# Side-chain changes in an antibody Fv against a cold shock domain

The target was a cold shock domain-containing protein from Actinomycetes: MVQATVRQWDEDEGWGIIDSEETPGGCWANFSMIEMPGYRFLTAGDSVILEWEAGEQDGFDYVAVRITPSPETSKG

The starting binder was an antibody Fv: VH: EVQLVESGGGLVQPGKSLKLSCEASGFTYSKDYSHWVRQAPGRGLESVAYISHDGSNSKYADAVKGRFTVSRDNAKNLLFLQMNILKSEDTAMYYCARSDIYNMYWGQGTMVTVSS VL: DIQMTQSPSSLPASLGDRVTINCQASQDISKSFNWYQQKPGKAPKLLIYYASRLVDGVPSRFSGSGSGRDSSFTISSLESEDIGSYYCQQSFLKLMTFGPGTKLEIK

Backbone model:
Amino acid sequence: MVQATVRQWDEDEGWGIIDSEETPGGCWANFSMIEMPGYRFLTAGDSVILEWEAGEQDGFDYVAVRITPSPETSKG
Amino acid sequence: EVQLVESGGGLVQPGKSLKLSCEASGFTYSKDYSHWVRQAPGRGLESVAYISHDGSNSKYADAVKGRFTVSRDNAKNLLFLQMNILKSEDTAMYYCARSDIYNMYWGQGTMVTVSS
Amino acid sequence: DIQMTQSPSSLPASLGDRVTINCQASQDISKSFNWYQQKPGKAPKLLIYYASRLVDGVPSRFSGSGSGRDSSFTISSLESEDIGSYYCQQSFLKLMTFGPGTKLEIK
């Protein structure tokens, strides 16, 4: 599990890219892996805790298997 | 602390209109979806509508589509439900609900009774 | 639309009992199950989200599990304050859908 930052998110398609030190090039992420109470989406710049696996998806070498929004998402 | 307070309920005749309000305080999360959920006496919870944080995306349960309108005024931290053409089956406690990354918060509700 | 069902509809139990409530969704929703408690005359309170994540401050005797179309909610040792109704809810779509509820009573 690693501290990560959301690079971009497509709310209409329900996926995005998350950056971390452990996933060079970016980690592909689907909304279904986000652990939060309401409707699940992210925004570019959000801080998250990322759990990932190696795997090819849409040109990325890493796939998210768990995404937990960070308690510090209030920072701008 | 986060608080949601509904108001505007009451006794109305069928076919009439009523506007509910929900005032939020203590909320720092700006990306919420806000909801109206109702509960008829002795019954379960039924979703009525949702609206996105900027008001650009909203949807309604089939039972109220075309009669109810959800809106929000973010400058005043208010959520609204305009209820038109009220029916006896709309009789319920109406709750507003709003999420952050930790929780789904609920008000204590406002009672709407539609009776001749 | 996603329909949610629950069983049982009513559950008499004794203090200290292990209590389990089941929920089914009409389609695969992965872990998009939330569980609420509603005490008589009060608003619903979220206890569990994402099938198994406990809301901060909720006692550890409450737990949840499941994925796909099924979720279960358990109270490991029933206390008198746990009396009330329990609802599952799907968080997969923006418009929330609730199960019909389970009324938990002390016998």

The site centred on the target loop from Ile34 to Phe41, flanked by helical Phe31 and Ser32, with Glu11, Asp46, Pro69 and Pro71 also within reach. Numbering runs sequentially along each chain. Binder residues are labelled heavy or light, and all others belong to the target.

All structures and binding outcomes came from a prediction model, not from measurement. Each trial was compared with the baseline, the best design up to that point.

## Trial 1: light R53F

Light R53F, in CDR-L2, was predicted to weaken binding and was dropped. The arginine had formed a salt bridge with Glu35, despite lying near the like charge of Arg66. Phenylalanine cannot pair with a carboxylate that way, although the variant's placement was too uncertain to read its contacts.

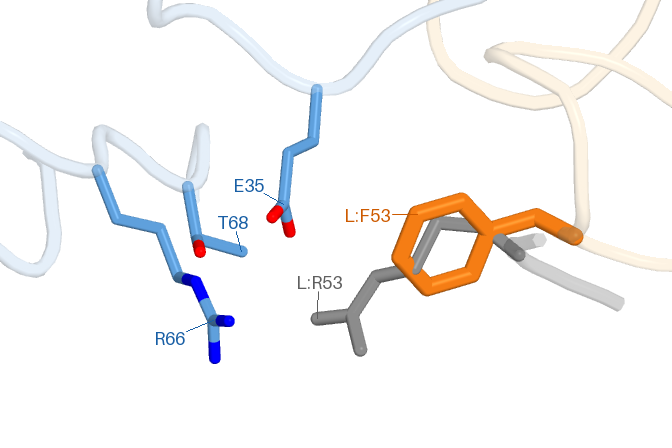
Light R53F near target Glu35 and Arg66, with the old side chain gray, the new one orange and target residues blue. The close-ups each come from a single predicted structure, whose polar contacts are dashed; the text counts only contacts that most of the models share.

## Trial 2: light S91D

Relative to the baseline, light S91D was predicted to bind far better, and it was carried forward. The CDR-L3 serine had only grazed the loop. Aspartate lay against Gly38, hydrogen-bonded to its backbone, and held Arg40 through a backbone hydrogen bond and a salt bridge. This polar fit apparently outweighed the loss of light Asn34 and light Leu46 contacts with Pro37.

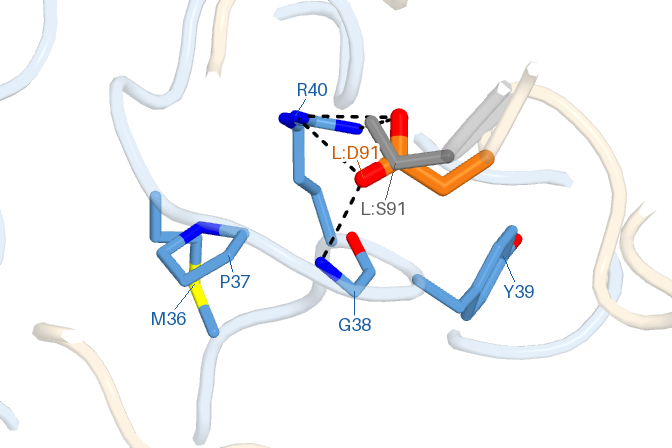
Light S91D beside the target stretch from Met36 to Arg40.

## Trial 3: light Y50E

The light Y50E variant was modelled as a far weaker binder and was discarded. The CDR-L2 tyrosine had hydrogen-bonded to the Ser32 backbone and rested against Ile34 and Glu35. No reliable pose emerged for the variant, but losing the ring and adding negative charge near Glu35 were both plausible costs.

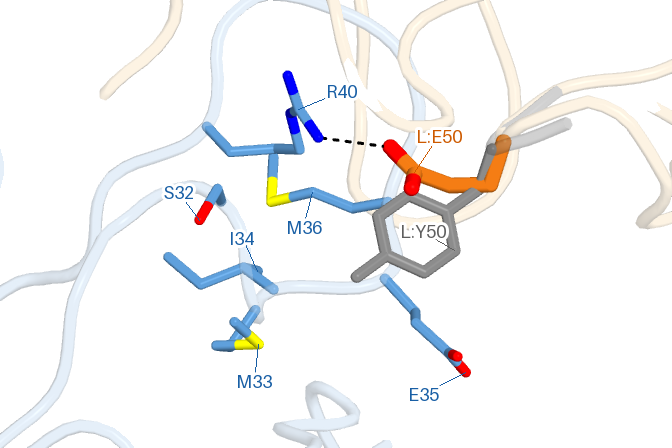
Light Y50E with target Ser32, Ile34, Glu35 and Arg40.

## Trial 4: heavy Y29F, heavy I101Q, light D91S

Heavy Y29F, heavy I101Q and light D91S left a much weaker predicted binder and were rejected. The pose shifted. Heavy Phe29, in CDR-H1, lost the tyrosine's contact with Glu72, while heavy Gln101, in CDR-H3, left Pro69 and Pro71 for backbone bonds with Gly38 and Phe41. Light Ser91 kept only the backbone bond to Arg40. Undoing trial 2 probably contributed, though the other changes may also have hurt.

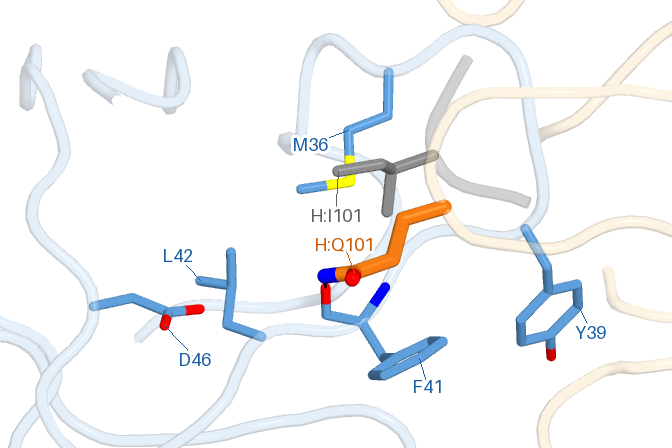
Heavy I101Q near target Met36, Tyr39 and Phe41, with the old binder laid onto the new pose.

## Trial 5: heavy Y29R, heavy N103L, light S30H

Heavy Y29R, heavy N103L and light S30H were predicted to reduce binding and were not kept. Heavy Arg29 traded Glu72 for a hydrogen bond to the Phe41 backbone, and light His30, in CDR-L1, gained contact with Ser32 and Met33. Heavy position 103, in CDR-H3, still only brushed Pro37. The salt bridge from heavy Lys31 to Asp46 disappeared, possibly offsetting the gains.

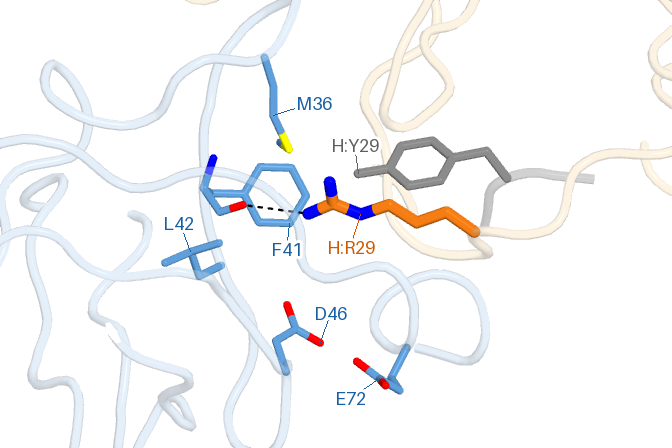
Heavy Y29R among target Met36, Phe41, Asp46 and Glu72.

## Trial 6: heavy S99L, heavy Y102T, light F92L

Compared with the baseline, heavy S99L, heavy Y102T and light F92L were predicted to bind worse, so the baseline stood. In CDR-H3, heavy Leu99 made firmer contact with Pro37, and heavy position 102 stayed marginal. Light Leu92, in CDR-L3, still met Phe31. However, light Asp91 lost its salt bridge with Arg40, a possible cost that could not be assigned to any one change.

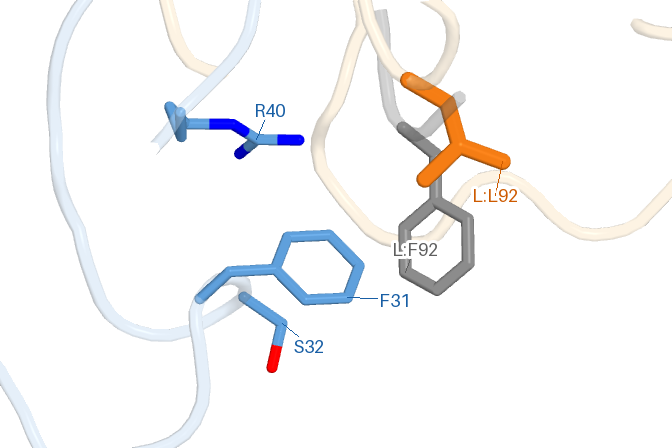
Light F92L with target Phe31, Ser32 and Arg40.

## Trial 7: heavy Y29L, heavy Y102F, light Y50P

The variant with heavy Y29L, heavy Y102F and light Y50P was computed to be far weaker and was set aside. It could not be placed reliably. Of the replaced tyrosines, heavy 29 had touched Glu72, heavy 102 had contributed little contact, and light 50 had engaged Ser32, Ile34 and Glu35. Proline offers neither an aromatic ring nor a hydroxyl, so trial 3 made light Y50P the leading suspect.

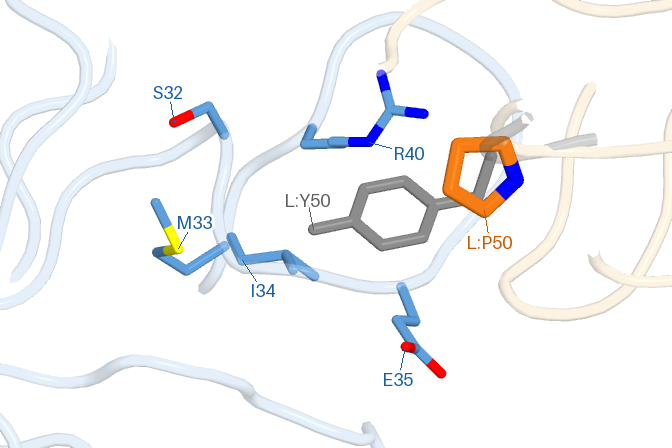
Light Y50P near target Ser32, Ile34 and Glu35.

## Trial 8: light L93V

Light L93V left predicted binding about the same and was not adopted. Both leucine and valine merely skimmed Tyr39 from CDR-L3, so shortening the side chain probably had little to disturb.

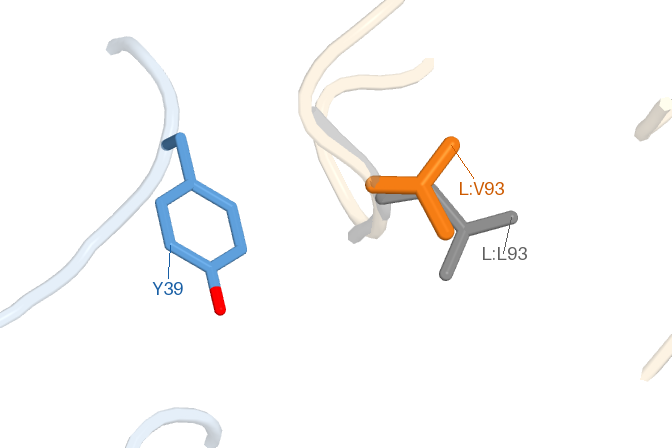
Light L93V beside target Tyr39.

## Trial 9: light D91V

Light D91V was predicted to make binding worse, and aspartate stayed. Valine still lay against Gly38 but lost the hydrogen bonds and the Arg40 salt bridge. A new salt bridge from light Lys94 to Glu11 did not rescue it. Filling this space was apparently not enough without the carboxylate.

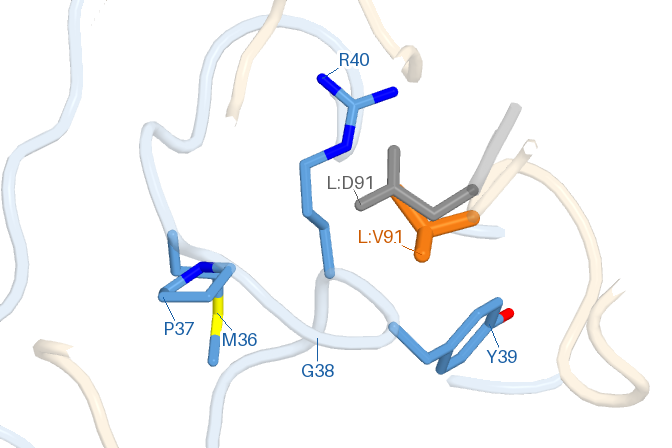
Light D91V with target Pro37, Gly38, Tyr39 and Arg40.

## Trial 10: heavy S52K, light F92W, light L93E

Against the baseline, heavy S52K, light F92W and light L93E were predicted to bind better, and all were carried forward. The CDR-H2 serine had made no stable contact, whereas the longer, positive lysine formed a salt bridge with Glu11 and lay against Phe41. Light Lys94 also paired with Glu11. The larger ring of light Trp92 covered Ser32 as well as Phe31, while light Glu93 remained peripheral. The lysine and tryptophan were the likelier contributors, but neither was tested alone.

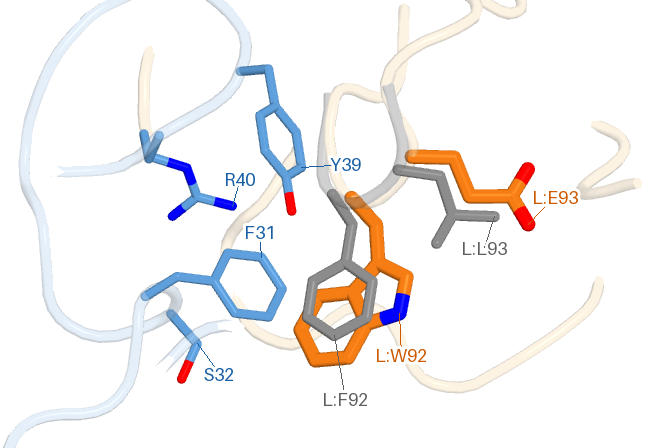
Light F92W and light L93E with target Phe31, Ser32, Tyr39 and Arg40.

## Trial 11: heavy D32N, heavy I101L, light Y49W

The variant with heavy D32N, heavy I101L and light Y49W was modelled as the stronger binder and became the baseline. Heavy Leu101 reached Met36, Pro69 and Pro71, where isoleucine in the preceding baseline had met only Pro69. Light Trp49, a framework residue, added Glu35 to the tyrosine's contacts with Met36 and Pro37. Heavy position 32, in CDR-H1, hardly engaged Phe41 either way. Broader nonpolar contact plausibly explained the joint gain.

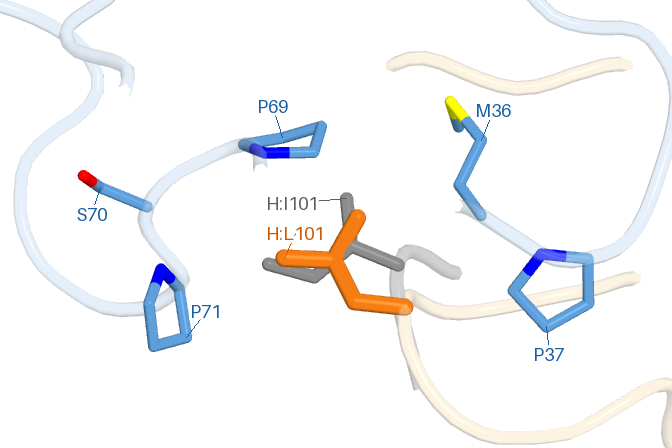
Heavy I101L among target Met36, Pro69 and Pro71.

## Trial 12: heavy N103I

Heavy N103I left the binder far weaker in prediction and was rejected. Both side chains only brushed Pro37, although heavy Leu101 lost Pro69. These contacts did not explain so large a drop. Asparagine may have helped to shape CDR-H3.

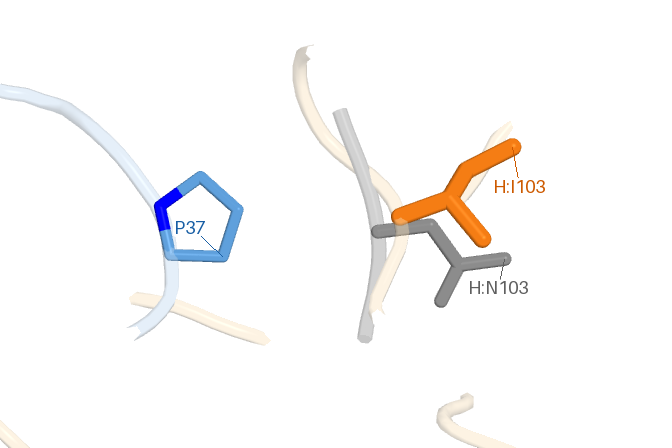
Heavy N103I beside target Pro37.

## Trial 13: heavy N32D, light W49Y, light D91T

Heavy N32D, light W49Y and light D91T were expected to weaken binding and were dropped. The first two reversed changes from trial 11, leaving heavy position 32 marginal and removing the Glu35 contact at light position 49. Light Thr91 retained the backbone bond to Arg40 but lost the salt bridge and Gly38. This again pointed to the value of aspartate, although the reversions may have shared the cost.

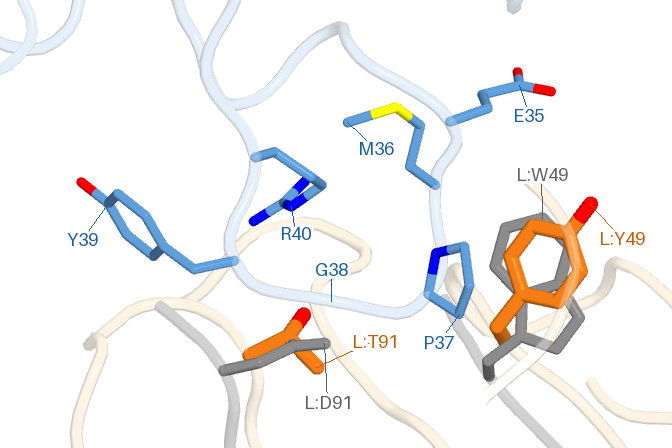
Light D91T and light W49Y along the target loop from Glu35 to Arg40.

## Trial 14: light Y50V

Relative to the baseline, light Y50V was predicted to bind far worse, and tyrosine stayed. Valine made no lasting target contact, giving up both Glu35 and the Ser32 backbone bond. Since an uncharged replacement also fared badly, repulsion alone was unlikely to explain trial 3. The tyrosine's reach and hydroxyl seemed to matter.

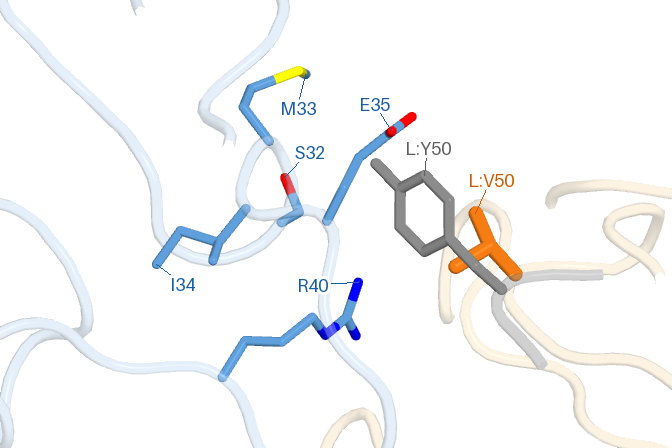
Light Y50V near target Ser32, Ile34 and Glu35.

## Trial 15: heavy L101N

The heavy L101N variant was computed to be much the weaker binder and was discarded. Asparagine kept Pro69 but lost Met36 and Pro71, while heavy Tyr29 lost Met36 and heavy Ser99 lost Pro37. A polar amide probably suited this methionine and proline surface poorly, despite being close to leucine in size.

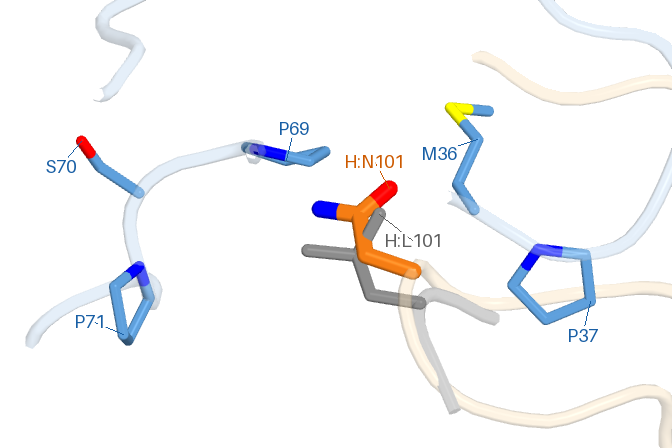
Heavy L101N with target Met36, Pro37, Pro69 and Pro71.

## Trial 16: heavy K52M, light Y50L, light K94G

Heavy K52M, light Y50L and light K94G left a far weaker predicted binder and were not kept. Heavy Met52 still touched Glu11 and Phe41, and light Gly94, in CDR-L3, made a backbone bond to Tyr39. Both salt bridges to Glu11 vanished, however, as did its hydrogen bond with heavy Tyr33. Light Leu50 kept Glu35 but lost the Ser32 bond. Stripping polar partners from either region could have caused the drop.

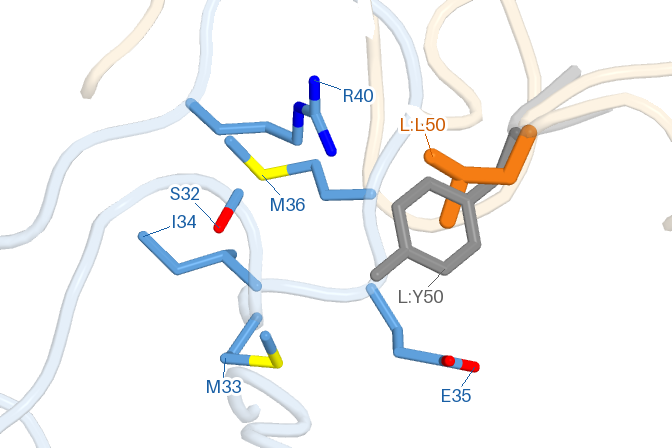
Light Y50L near target Ser32, Ile34 and Glu35.

## Trial 17: heavy L101I, heavy Y102R, light S32E

Heavy L101I, heavy Y102R and light S32E were predicted to worsen binding and were rejected. Heavy Arg102 gained contact and a backbone bond with Glu35, and light Glu32, in CDR-L1, turned a hydrogen bond with Arg40 into a salt bridge. Yet heavy Ile101 only grazed the patch leucine had covered, and light Tyr50 lost its bond to Ser32. Those losses may have outweighed the new polar contacts.

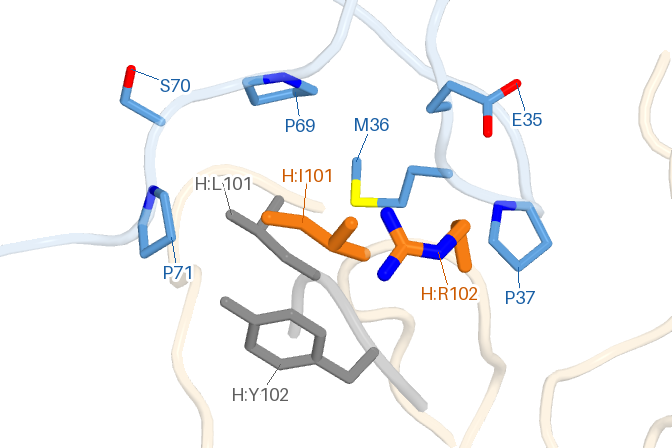
Heavy L101I and heavy Y102R near target Glu35, Met36, Pro69 and Pro71.

## The final design

The best design came from trial 11: VH: EVQLVESGGGLVQPGKSLKLSCEASGFTYSKNYSHWVRQAPGRGLESVAYIKHDGSNSKYADAVKGRFTVSRDNAKNLLFLQMNILKSEDTAMYYCARSDLYNMYWGQGTMVTVSS VL: DIQMTQSPSSLPASLGDRVTINCQASQDISKSFNWYQQKPGKAPKLLIWYASRLVDGVPSRFSGSGSGRDSSFTISSLESEDIGSYYCQQDWEKLMTFGPGTKLEIK

It carried heavy D32N, S52K and I101L with light Y49W, S91D, F92W and L93E. Its interface was modelled with confidence, and it was predicted to bind far better than the starting Fv.

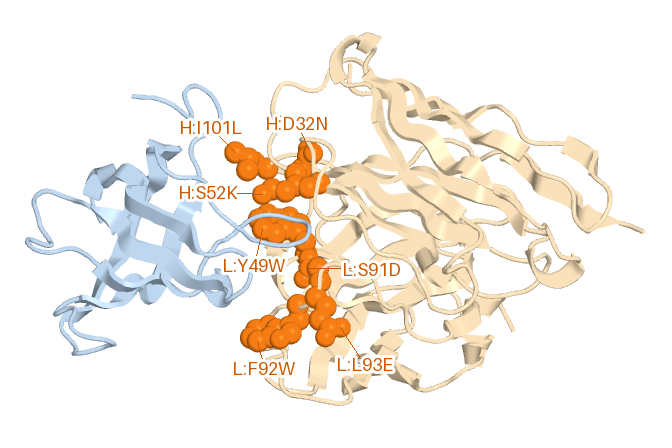
The final complex, with the target pale blue, the binder pale orange and side chains that differ from the start as orange spheres.

## What the target wanted from a binder

Single changes gave the clearest evidence. The predictions favored aspartate at light 91 for Gly38 and Arg40, tyrosine at light 50 for Ser32 and Glu35, and nonpolar leucine at heavy 101 for Met36, Pro69 and Pro71. They also favored keeping light Arg53 opposite Glu35 and, for less obvious reasons, heavy Asn103.

Combined changes suggested positive side chains at heavy 52 and light 94 around Glu11, and large aromatic rings at light 49 over Met36 and Pro37 and at light 92 over Phe31. Heavy Tyr33, against Glu11, Tyr39 and Phe41, and heavy Lys31, paired with Asp46, also carried the modelled interface but were never varied.

The predictions argued against uncharged residues at light 91, non-aromatic replacements at light 50, polar amides at heavy 101 and branched hydrophobic residues at heavy 103. New contacts at the edges generally did not pay when these central interactions were lost.